# Mutating an antibody against a phage gp6-like head-tail connector protein

The target was a bacterial phage gp6-like head-tail connector protein: MDELLKEFKARMKIYHSSEDDNLKMILAASKEEIQSLVGMFDLTEYPRGKELIFERGRYAYNDQLEYFYPNFQESILNISIDLMSAGEDNGN

The starting antibody Fv, with VH and VL each numbered sequentially, was: VH: QVQLQQSGDDLVKPGASVKLSCKASGYTFTSRNMDWIKQRPGQGLEWIGRIFIRLGFVYYNEIFKGKATLTVDISSSTAYIQLSSLSSEDSAVYFCARFGSHIAFPAYWGQGTSVTVSS VL: DIQMTQSPASLSASVGETVTITCRTSGDVENRLAWYQQKQGKSPQLLVYNANKLLDGVPSRFSGSGSVTQYTLKISSLQPEDFGNYYCQHNYGIYSTFGGGTKVEIK

The two are predicted to dock like this:
Amino acid sequence: MDELLKEFKARMKIYHSSEDDNLKMILAASKEEIQSLVGMFDLTEYPRGKELIFERGRYAYNDQLEYFYPNFQESILNISIDLMSAGEDNGN
Amino acid sequence: QVQLQQSGDDLVKPGASVKLSCKASGYTFTSRNMDWIKQRPGQGLEWIGRIFIRLGFVYYNEIFKGKATLTVDISSSTAYIQLSSLSSEDSAVYFCARFGSHIAFPAYWGQGTSVTVSS
Amino acid sequence: DIQMTQSPASLSASVGETVTITCRTSGDVENRLAWYQQKQGKSPQLLVYNANKLLDGVPSRFSGSGSVTQYTLKISSLQPEDFGNYYCQHNYGIYSTFGGGTKVEIK
Repeated sequence: MDELLKEFKARMKIYHSSEDDNLKMILAASKEEIQSLVGMFDLTEYPRGKELIFERGRYAYNDQLEYFYPNFQESILNISIDLMSAGEDNGN
Repeated sequence: QVQLQQSGDDLVKPGASVKLSCKASGYTFTSRNMDWIKQRPGQGLEWIGRIFIRLGFVYYNEIFKGKATLTVDISSSTAYIQLSSLSSEDSAVYFCARFGSHIAFPAYWGQGTSVTVSS
Repeated sequence: DIQMTQSPASLSASVGETVTITCRTSGDVENRLAWYQQKQGKSPQLLVYNANKLLDGVPSRFSGSGSVTQYTLKISSLQPEDFGNYYCQHNYGIYSTFGGGTKVEIK
């Protein structure tokens, strides 16, 4: 989380710590939701998935979350197919 | 054991509509997408579209937009295809197919349903 | 929209021969390509996925190769049960297309 927060703040150009608790909550919610949509993945090994977590986080921070899903629908679905073929155990 | 059981063959008149079913068993229905494929007699395979069942999205091959409608009933673990404004070109075998485990391609296929459009 | 060209449309071969079927795509499908066998009156059966990965239970005489826009299915030492129709399929992105098919007949 701390490394993820550091990367997210750099992406967002946030140079202070006064919002760190809120940003951690946004990132945690983003990670949980994205992985529920596309499947589990290791953030350090799958940059496309991490990018999606950050984009949702950015939309949430800017109070624009309703625009994230239409804008990223095909990316979400593409990643879900990609993770299915990556060999992680998804059951049957 | 994963099984896809399709509805029985239909003989229908031109201009009518038909709704075909594909009942899934042996897995959690919402955990996998469902594809539909058409095959005319003596012809190759045509991909009709895909339902992303858990996420609730449907994507169609452009040539089937307006012809085919893909739906599901989650409570009965059943996928459907409805074909409208039937003509002789719609006479075909229709397959439902599910992706394999860890394989992003159709690996489990129903037995197919033959639709015959005749006057 | 990615177009698929499968060749040849048909071929005749004797048991024990090696045959090759080719699928060409109009754009890079990033190895999201599969091969299917279909016998008369039956559902298609997946043989190869992701260009070169053999499905468990498929005989090792089947092999897939290729990349980018050209993919090949090879059947070494053809057996009587291998006669039938073969199709490639790309699954690049959220859309899919099948090749036109190849009929493999006994000579």

Every structure and every statement about binding here came from computation, not experiment.

## Trial 1: VH histidine 102 to leucine, VL tyrosine 95 to asparagine

This pair was predicted to weaken binding, so the starting design remained our template, the best design so far. VH His102, in CDR-H3, had rested against target Glu88 and hydrogen-bonded to its backbone, while VL Tyr95 only grazed target Glu74. The variant could not be placed reliably. A leucine side chain cannot make that hydrogen bond, which may have mattered.

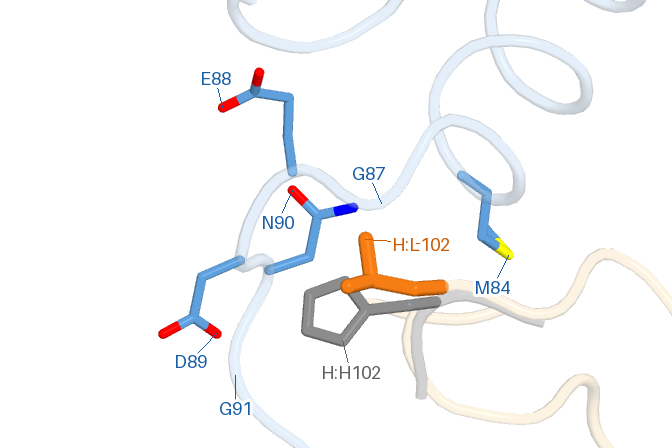
VH histidine 102 to leucine on the earlier pose, near target Glu88 and Asp89, with the old side chain gray, the new one orange and the target blue. Dashes in these pictures mark polar contacts in a single prediction; only those that persist from model to model count as bonds in the text.

## Trial 2: VH asparagine 33 to tyrosine, isoleucine 53 to proline and valine 58 to isoleucine

Predicted affinity increased, and all three mutations entered the template. None of the old residues had held a steady contact. Now VH Tyr33 lay against target Leu77 and the VH Ile58 backbone hydrogen-bonded to target Gln73, although VH Pro53 made no lasting contact.

Notice that the neighbors shifted too. VH Phe52 left target Leu77 and Ile81 for Leu37, VH Arg50 reached Leu77, and VH Arg54 gained a salt bridge to Glu33, while VH Arg32 lost its hydrogen bond to Asn92. The gain may have reflected this broader rearrangement.

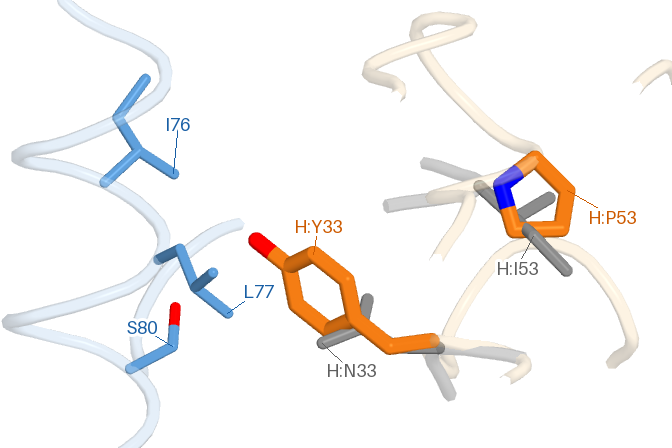
VH asparagine 33 to tyrosine and isoleucine 53 to proline, with the old binder on the new pose, near target Ile76, Leu77 and Ser80.

## Trial 3: VH tyrosine 33 to arginine, alanine 104 to phenylalanine and tyrosine 108 to asparagine

Here predicted affinity fell sharply, and we kept the template. VH Tyr33 had covered target Leu77 and VH Ala104 had sat against Ile81 and Met84, whereas VH Tyr108 had no stable contact. No trustworthy pose emerged. A charge beside leucine, or a large ring where a methyl group had fitted, could each have disturbed this hydrophobic surface.

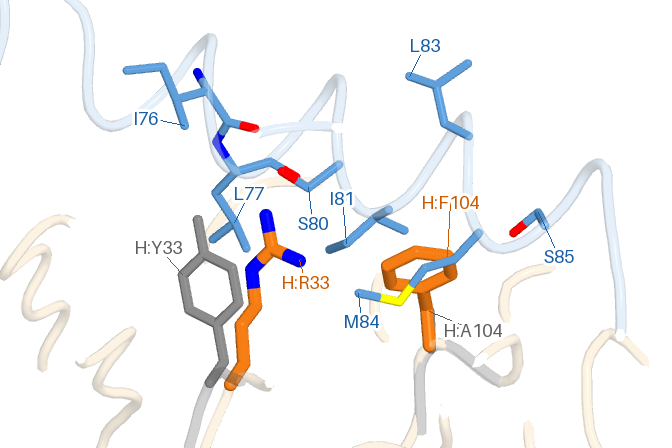
VH tyrosine 33 to arginine and alanine 104 to phenylalanine on the earlier pose, near target Leu77, Ile81 and Met84.

## Trial 4: VH leucine 55 to asparagine, VL arginine 32 to tyrosine and glycine 93 to arginine

This variant was expected to be a much weaker binder and was dropped. VH Leu55 had nestled against target Leu37 and Tyr69, VL Arg32 had touched Ile81 and paired with Asp82, and VL Gly93 had skimmed Asn78 and Ile81. The new pose was uncertain. A polar residue in a greasy spot, a missing charge and crowding were all plausible causes.

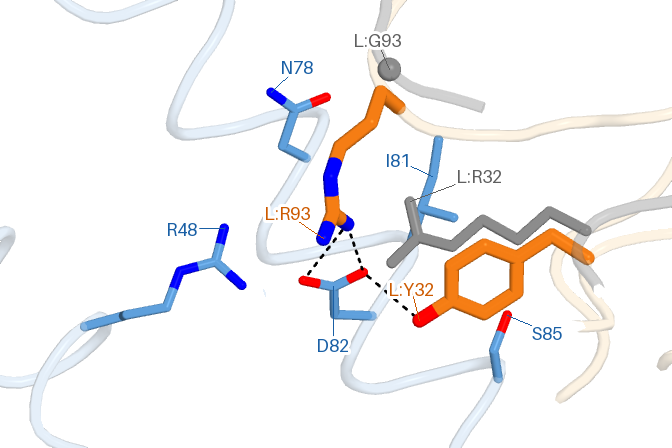
VL arginine 32 to tyrosine and glycine 93 to arginine, near target Asn78, Ile81 and Asp82.

## Trial 5: VH tyrosine 59 to serine and alanine 104 to phenylalanine

These mutations were computed to be strongly unfavorable, leaving the template unchanged. VH Tyr59 had lain across target Gln73 and Leu77, hydrogen-bonding to the Gln73 backbone, and serine was probably too short to do likewise. Phenylalanine again replaced the small VH Ala104 beside target Ile81 and Met84. With no dependable pose, we could not apportion the blame.

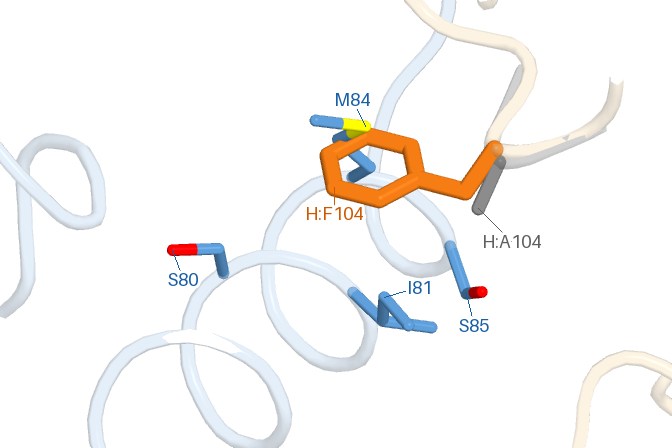
VH alanine 104 to phenylalanine on the earlier pose, near target Ile81 and Met84.

## Trial 6: VH tyrosine 33 to phenylalanine, VL asparagine 91 to serine and isoleucine 94 to leucine

Predicted affinity was far lower, and the template stood. VH Tyr33 and VL Ile94 had shared target Leu77, with Ile94 also reaching Glu74, while VL Asn91 had brushed Ile81. The variant had no convincing placement. These were conservative substitutions, and the old contacts did not readily explain so large a loss.

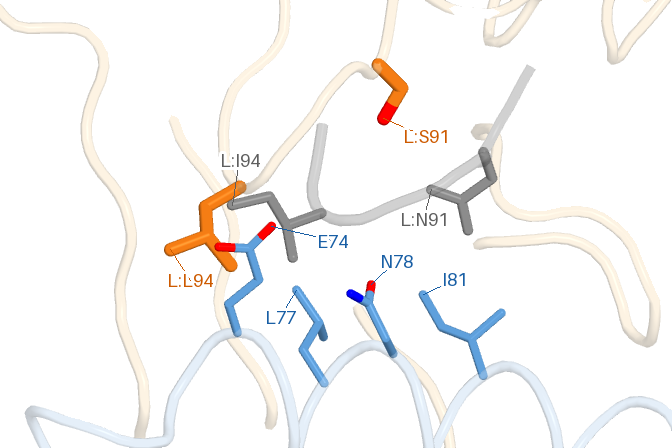
VL isoleucine 94 to leucine and asparagine 91 to serine, near target Glu74, Leu77 and Ile81.

## Trial 7: VH phenylalanine 99 to tryptophan and histidine 102 to asparagine, VL asparagine 91 to isoleucine

This set was predicted to strengthen binding and became the template. VH Phe99 had reached only target Met84, but tryptophan spanned Leu77, Ile81 and Met84. VL Ile91 pressed against Ile81, which asparagine had merely grazed. VH His102 had contacted target Gly87 through Asp89, with a hydrogen bond to Asp89; asparagine instead bonded to the Glu88 backbone. Fuller burial of the hydrophobic helix face was a likely explanation, though no mutation was tested alone.

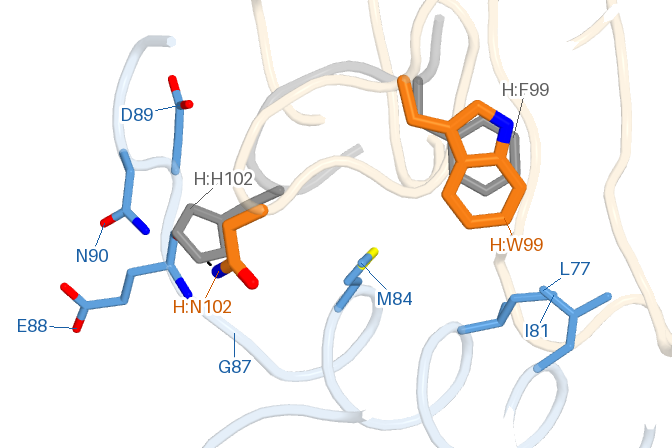
VH histidine 102 to asparagine and phenylalanine 99 to tryptophan, near target Leu77, Ile81, Met84 and Glu88.

## Trial 8: VH alanine 104 to glycine, VL glycine 93 to valine

Predicted affinity decreased steeply, so neither mutation was retained. Without its methyl group, VH residue 104 lost target Ile81 and only brushed Met84. VL Val93 skimmed target Leu77, Asn78 and Ile81 just as glycine had. Together with the phenylalanine trials, this suggested a snug, alanine-sized space at VH 104, although valine might also have strained CDR-L3.

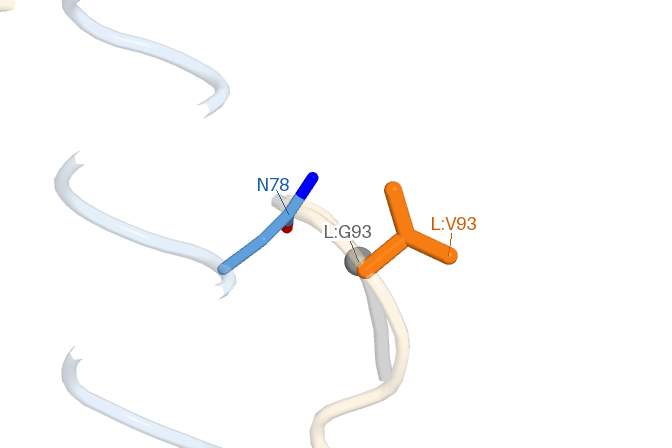
VL glycine 93 to valine, near target Asn78.

## Trial 9: VH tyrosine 33 to threonine, VL aspartate 56 to glycine

The pair was predicted to weaken binding greatly and was set aside. VH Tyr33 had leaned on target Leu77, whereas VL Asp56 had only a glancing contact with Gly91. The variant's position was unresolved. Threonine may have been too small to replace the ring.

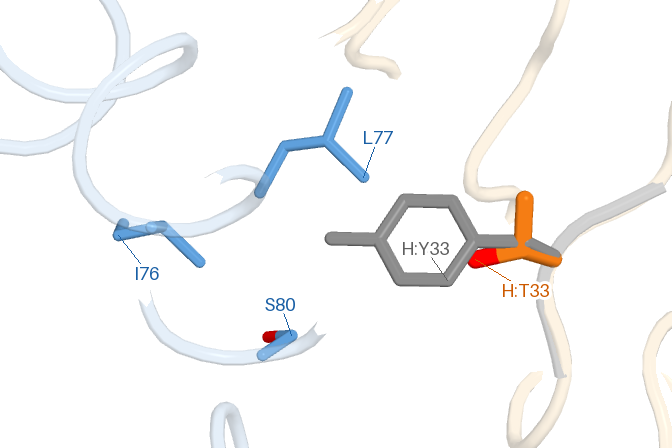
VH tyrosine 33 to threonine on the earlier pose, near target Ile76, Leu77 and Ser80.

## Trial 10: VH arginine 54 to tyrosine, isoleucine 103 to phenylalanine and alanine 104 to serine

This combination was computed to be highly unfavorable, and we stayed with the template. VH Arg54 had done three jobs: a salt bridge to target Glu33, a hydrogen bond to Ser36 and packing against Leu37. Tyrosine kept only the packing. VH Ser104 held target Ile81 but lost Met84, and VH residue 103 remained marginal. Either the polar losses or the poorer packing could have been responsible.

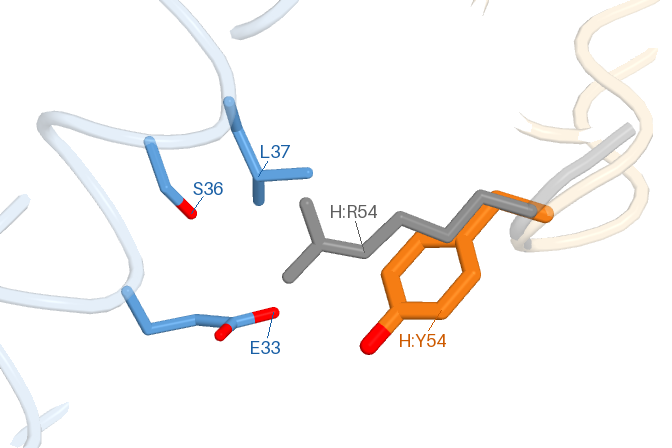
VH arginine 54 to tyrosine, near target Glu33, Ser36 and Leu37.

## Trial 11: VH glycine 100 to alanine, VL arginine 32 to proline

Predicted affinity was about the same, so the template stayed. VH Ala100 grazed target Asn92, as glycine had. VL Pro32 gave up arginine's contact with target Ile81 and its salt bridge to Asp82, and settled against Ser85. So that salt bridge appeared dispensable, at least in this combination.

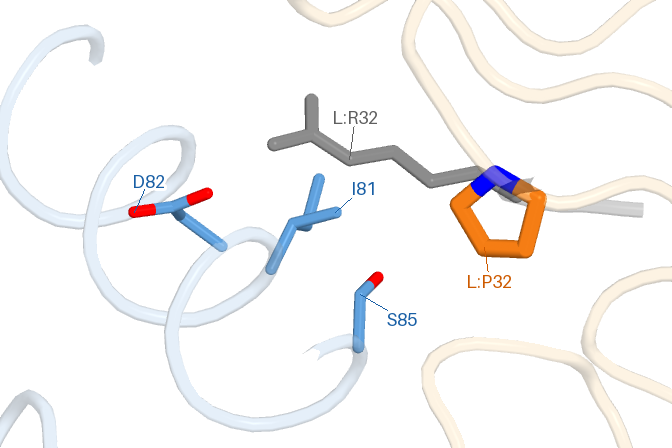
VL arginine 32 to proline, near target Ile81, Asp82 and Ser85.

## Trial 12: VH tyrosine 33 to leucine and glycine 100 to tryptophan, VL tyrosine 49 to arginine

A much weaker binder was expected here, and nothing was carried forward. VH Tyr33 had covered target Leu77, VH Gly100 had lain lightly beside Asn92, and the framework residue VL Tyr49 had rested on Asp89. Arginine might seem a natural partner for that aspartate, but no credible pose was found. Losing either ring, or forcing tryptophan into glycine's space, may have been costly.

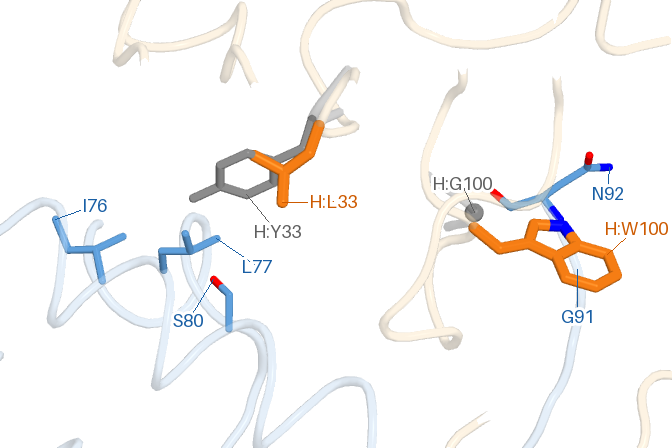
VH tyrosine 33 to leucine and glycine 100 to tryptophan, near target Leu77 and Asn92.

## Trial 13: VH phenylalanine 52 to valine and serine 101 to tyrosine, VL arginine 32 to valine

Predicted affinity dropped markedly, and the template was kept. VH Phe52 had met target Leu37, VH Ser101 had touched Asn92 and made a backbone hydrogen bond with it, and VL Arg32 had engaged Ile81 and Asp82. The variant could not be positioned with confidence. Since proline had been tolerated at VL 32, the lost salt bridge alone seemed an unlikely cause.

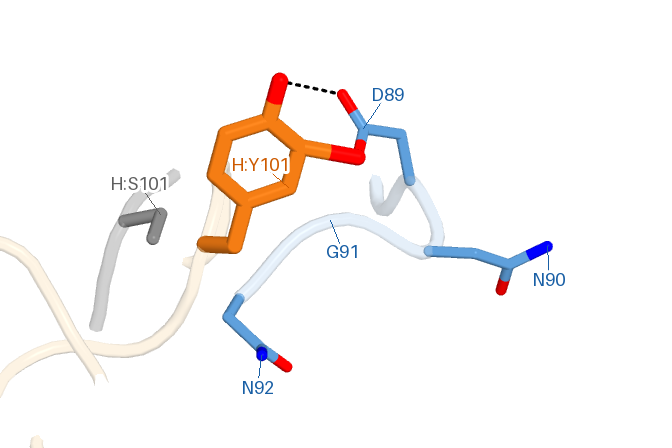
VH serine 101 to tyrosine, near target Asp89 through Asn92.

## Trial 14: VL leucine 55 to alanine and tyrosine 92 to glycine

Predicted affinity was higher, and this variant became the template. Neither old residue had a persistent target contact, nor did VL Ala55. VL Gly92 lightly touched target Asn78 and Ile81, while VL Ile94 lost Leu77. The contacts did not explain the gain; perhaps removing bulk let the loops settle differently.

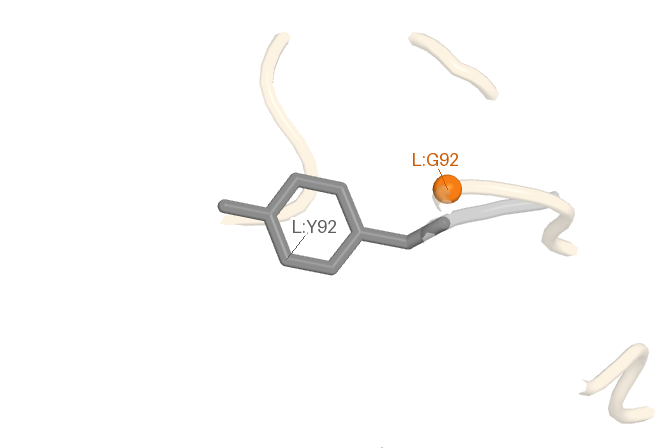
VL tyrosine 92 to glycine, with no target residue close enough to be drawn.

## Trial 15: VH arginine 54 to glutamine and serine 101 to threonine, VL glycine 93 to alanine

These mutations were predicted to weaken binding and were not adopted. Shorter and uncharged, VH Gln54 only skimmed target Glu33 and Leu37, losing the salt bridge and the Ser36 hydrogen bond. VH Thr101 grazed target Asn92, where serine no longer had a steady contact, and VL Ala93 kept glycine's faint contacts. As with tyrosine, losing arginine's polar interactions was a plausible cause.

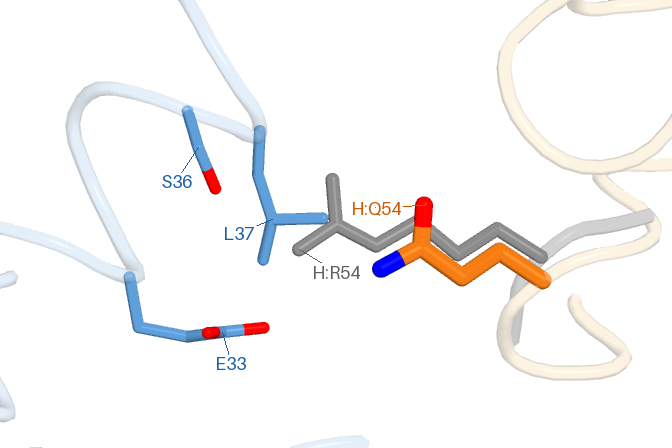
VH arginine 54 to glutamine, near target Glu33, Ser36 and Leu37.

## Trial 16: VH isoleucine 58 to glycine and tyrosine 59 to valine

This pair was computed to be very unfavorable, and the template held. Both residues had hydrogen-bonded to target Gln73, Ile58 through its backbone, and Tyr59 had also covered Gln73 and Leu77. No reliable pose remained. Glycine may have loosened the strand, and valine, like serine earlier, lacked tyrosine's reach.

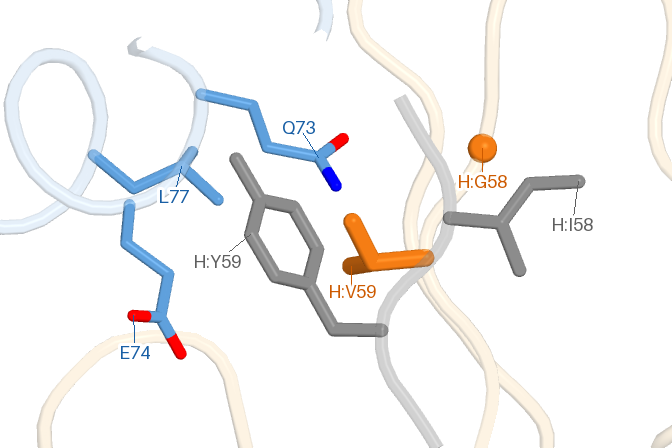
VH tyrosine 59 to valine and isoleucine 58 to glycine, near target Gln73, Glu74 and Leu77.

## What the predictions favored

The best design came from trial 14: VH: QVQLQQSGDDLVKPGASVKLSCKASGYTFTSRYMDWIKQRPGQGLEWIGRIFPRLGFIYYNEIFKGKATLTVDISSSTAYIQLSSLSSEDSAVYFCARWGSNIAFPAYWGQGTSVTVSS VL: DIQMTQSPASLSASVGETVTITCRTSGDVENRLAWYQQKQGKSPQLLVYNANKLADGVPSRFSGSGSVTQYTLKISSLQPEDFGNYYCQHIGGIYSTFGGGTKVEIK

Its predicted affinity was far higher than at the start, and its interface was modelled with confidence. It carried VH Tyr33, Pro53, Ile58, Trp99 and Asn102, with VL Ala55, Ile91 and Gly92.

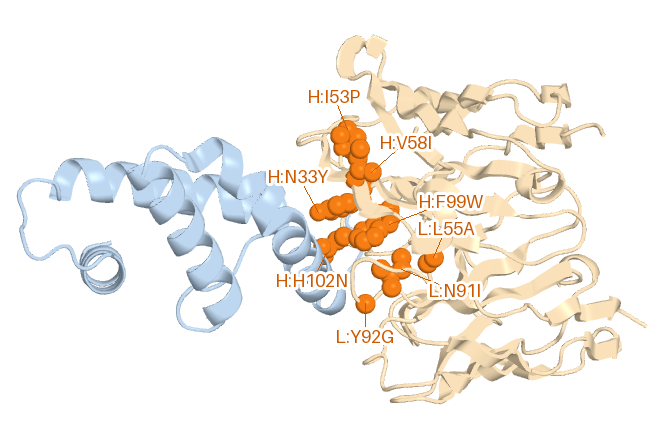
The final complex, with the target pale blue, the binder pale orange and side chains differing from the start as orange spheres.

So what did this target want? The predictions favored covering its hydrophobic helix face, Leu77, Ile81 and Met84, with aromatics at VH 33, 59 and 99 and a small alanine at VH 104. VH Phe52, Leu55 and Phe57 supplied nonpolar cover across target Leu37, Tyr69 and Ile76. Around these patches, the favored design had VH Arg54 pairing with target Glu33 and Ser36, VH Ile58 and Tyr59 hydrogen-bonding to Gln73, and VL Ile94 against Glu74. VL Arg32 bridged to target Asp82 but appeared replaceable by proline.

The predictions argued against replacing VH Tyr33, even with phenylalanine, shortening VH Tyr59, neutralizing VH Arg54, altering VH Ala104 or enlarging VL Gly93. Because mutations always came in groups, these were recurring patterns rather than isolated effects.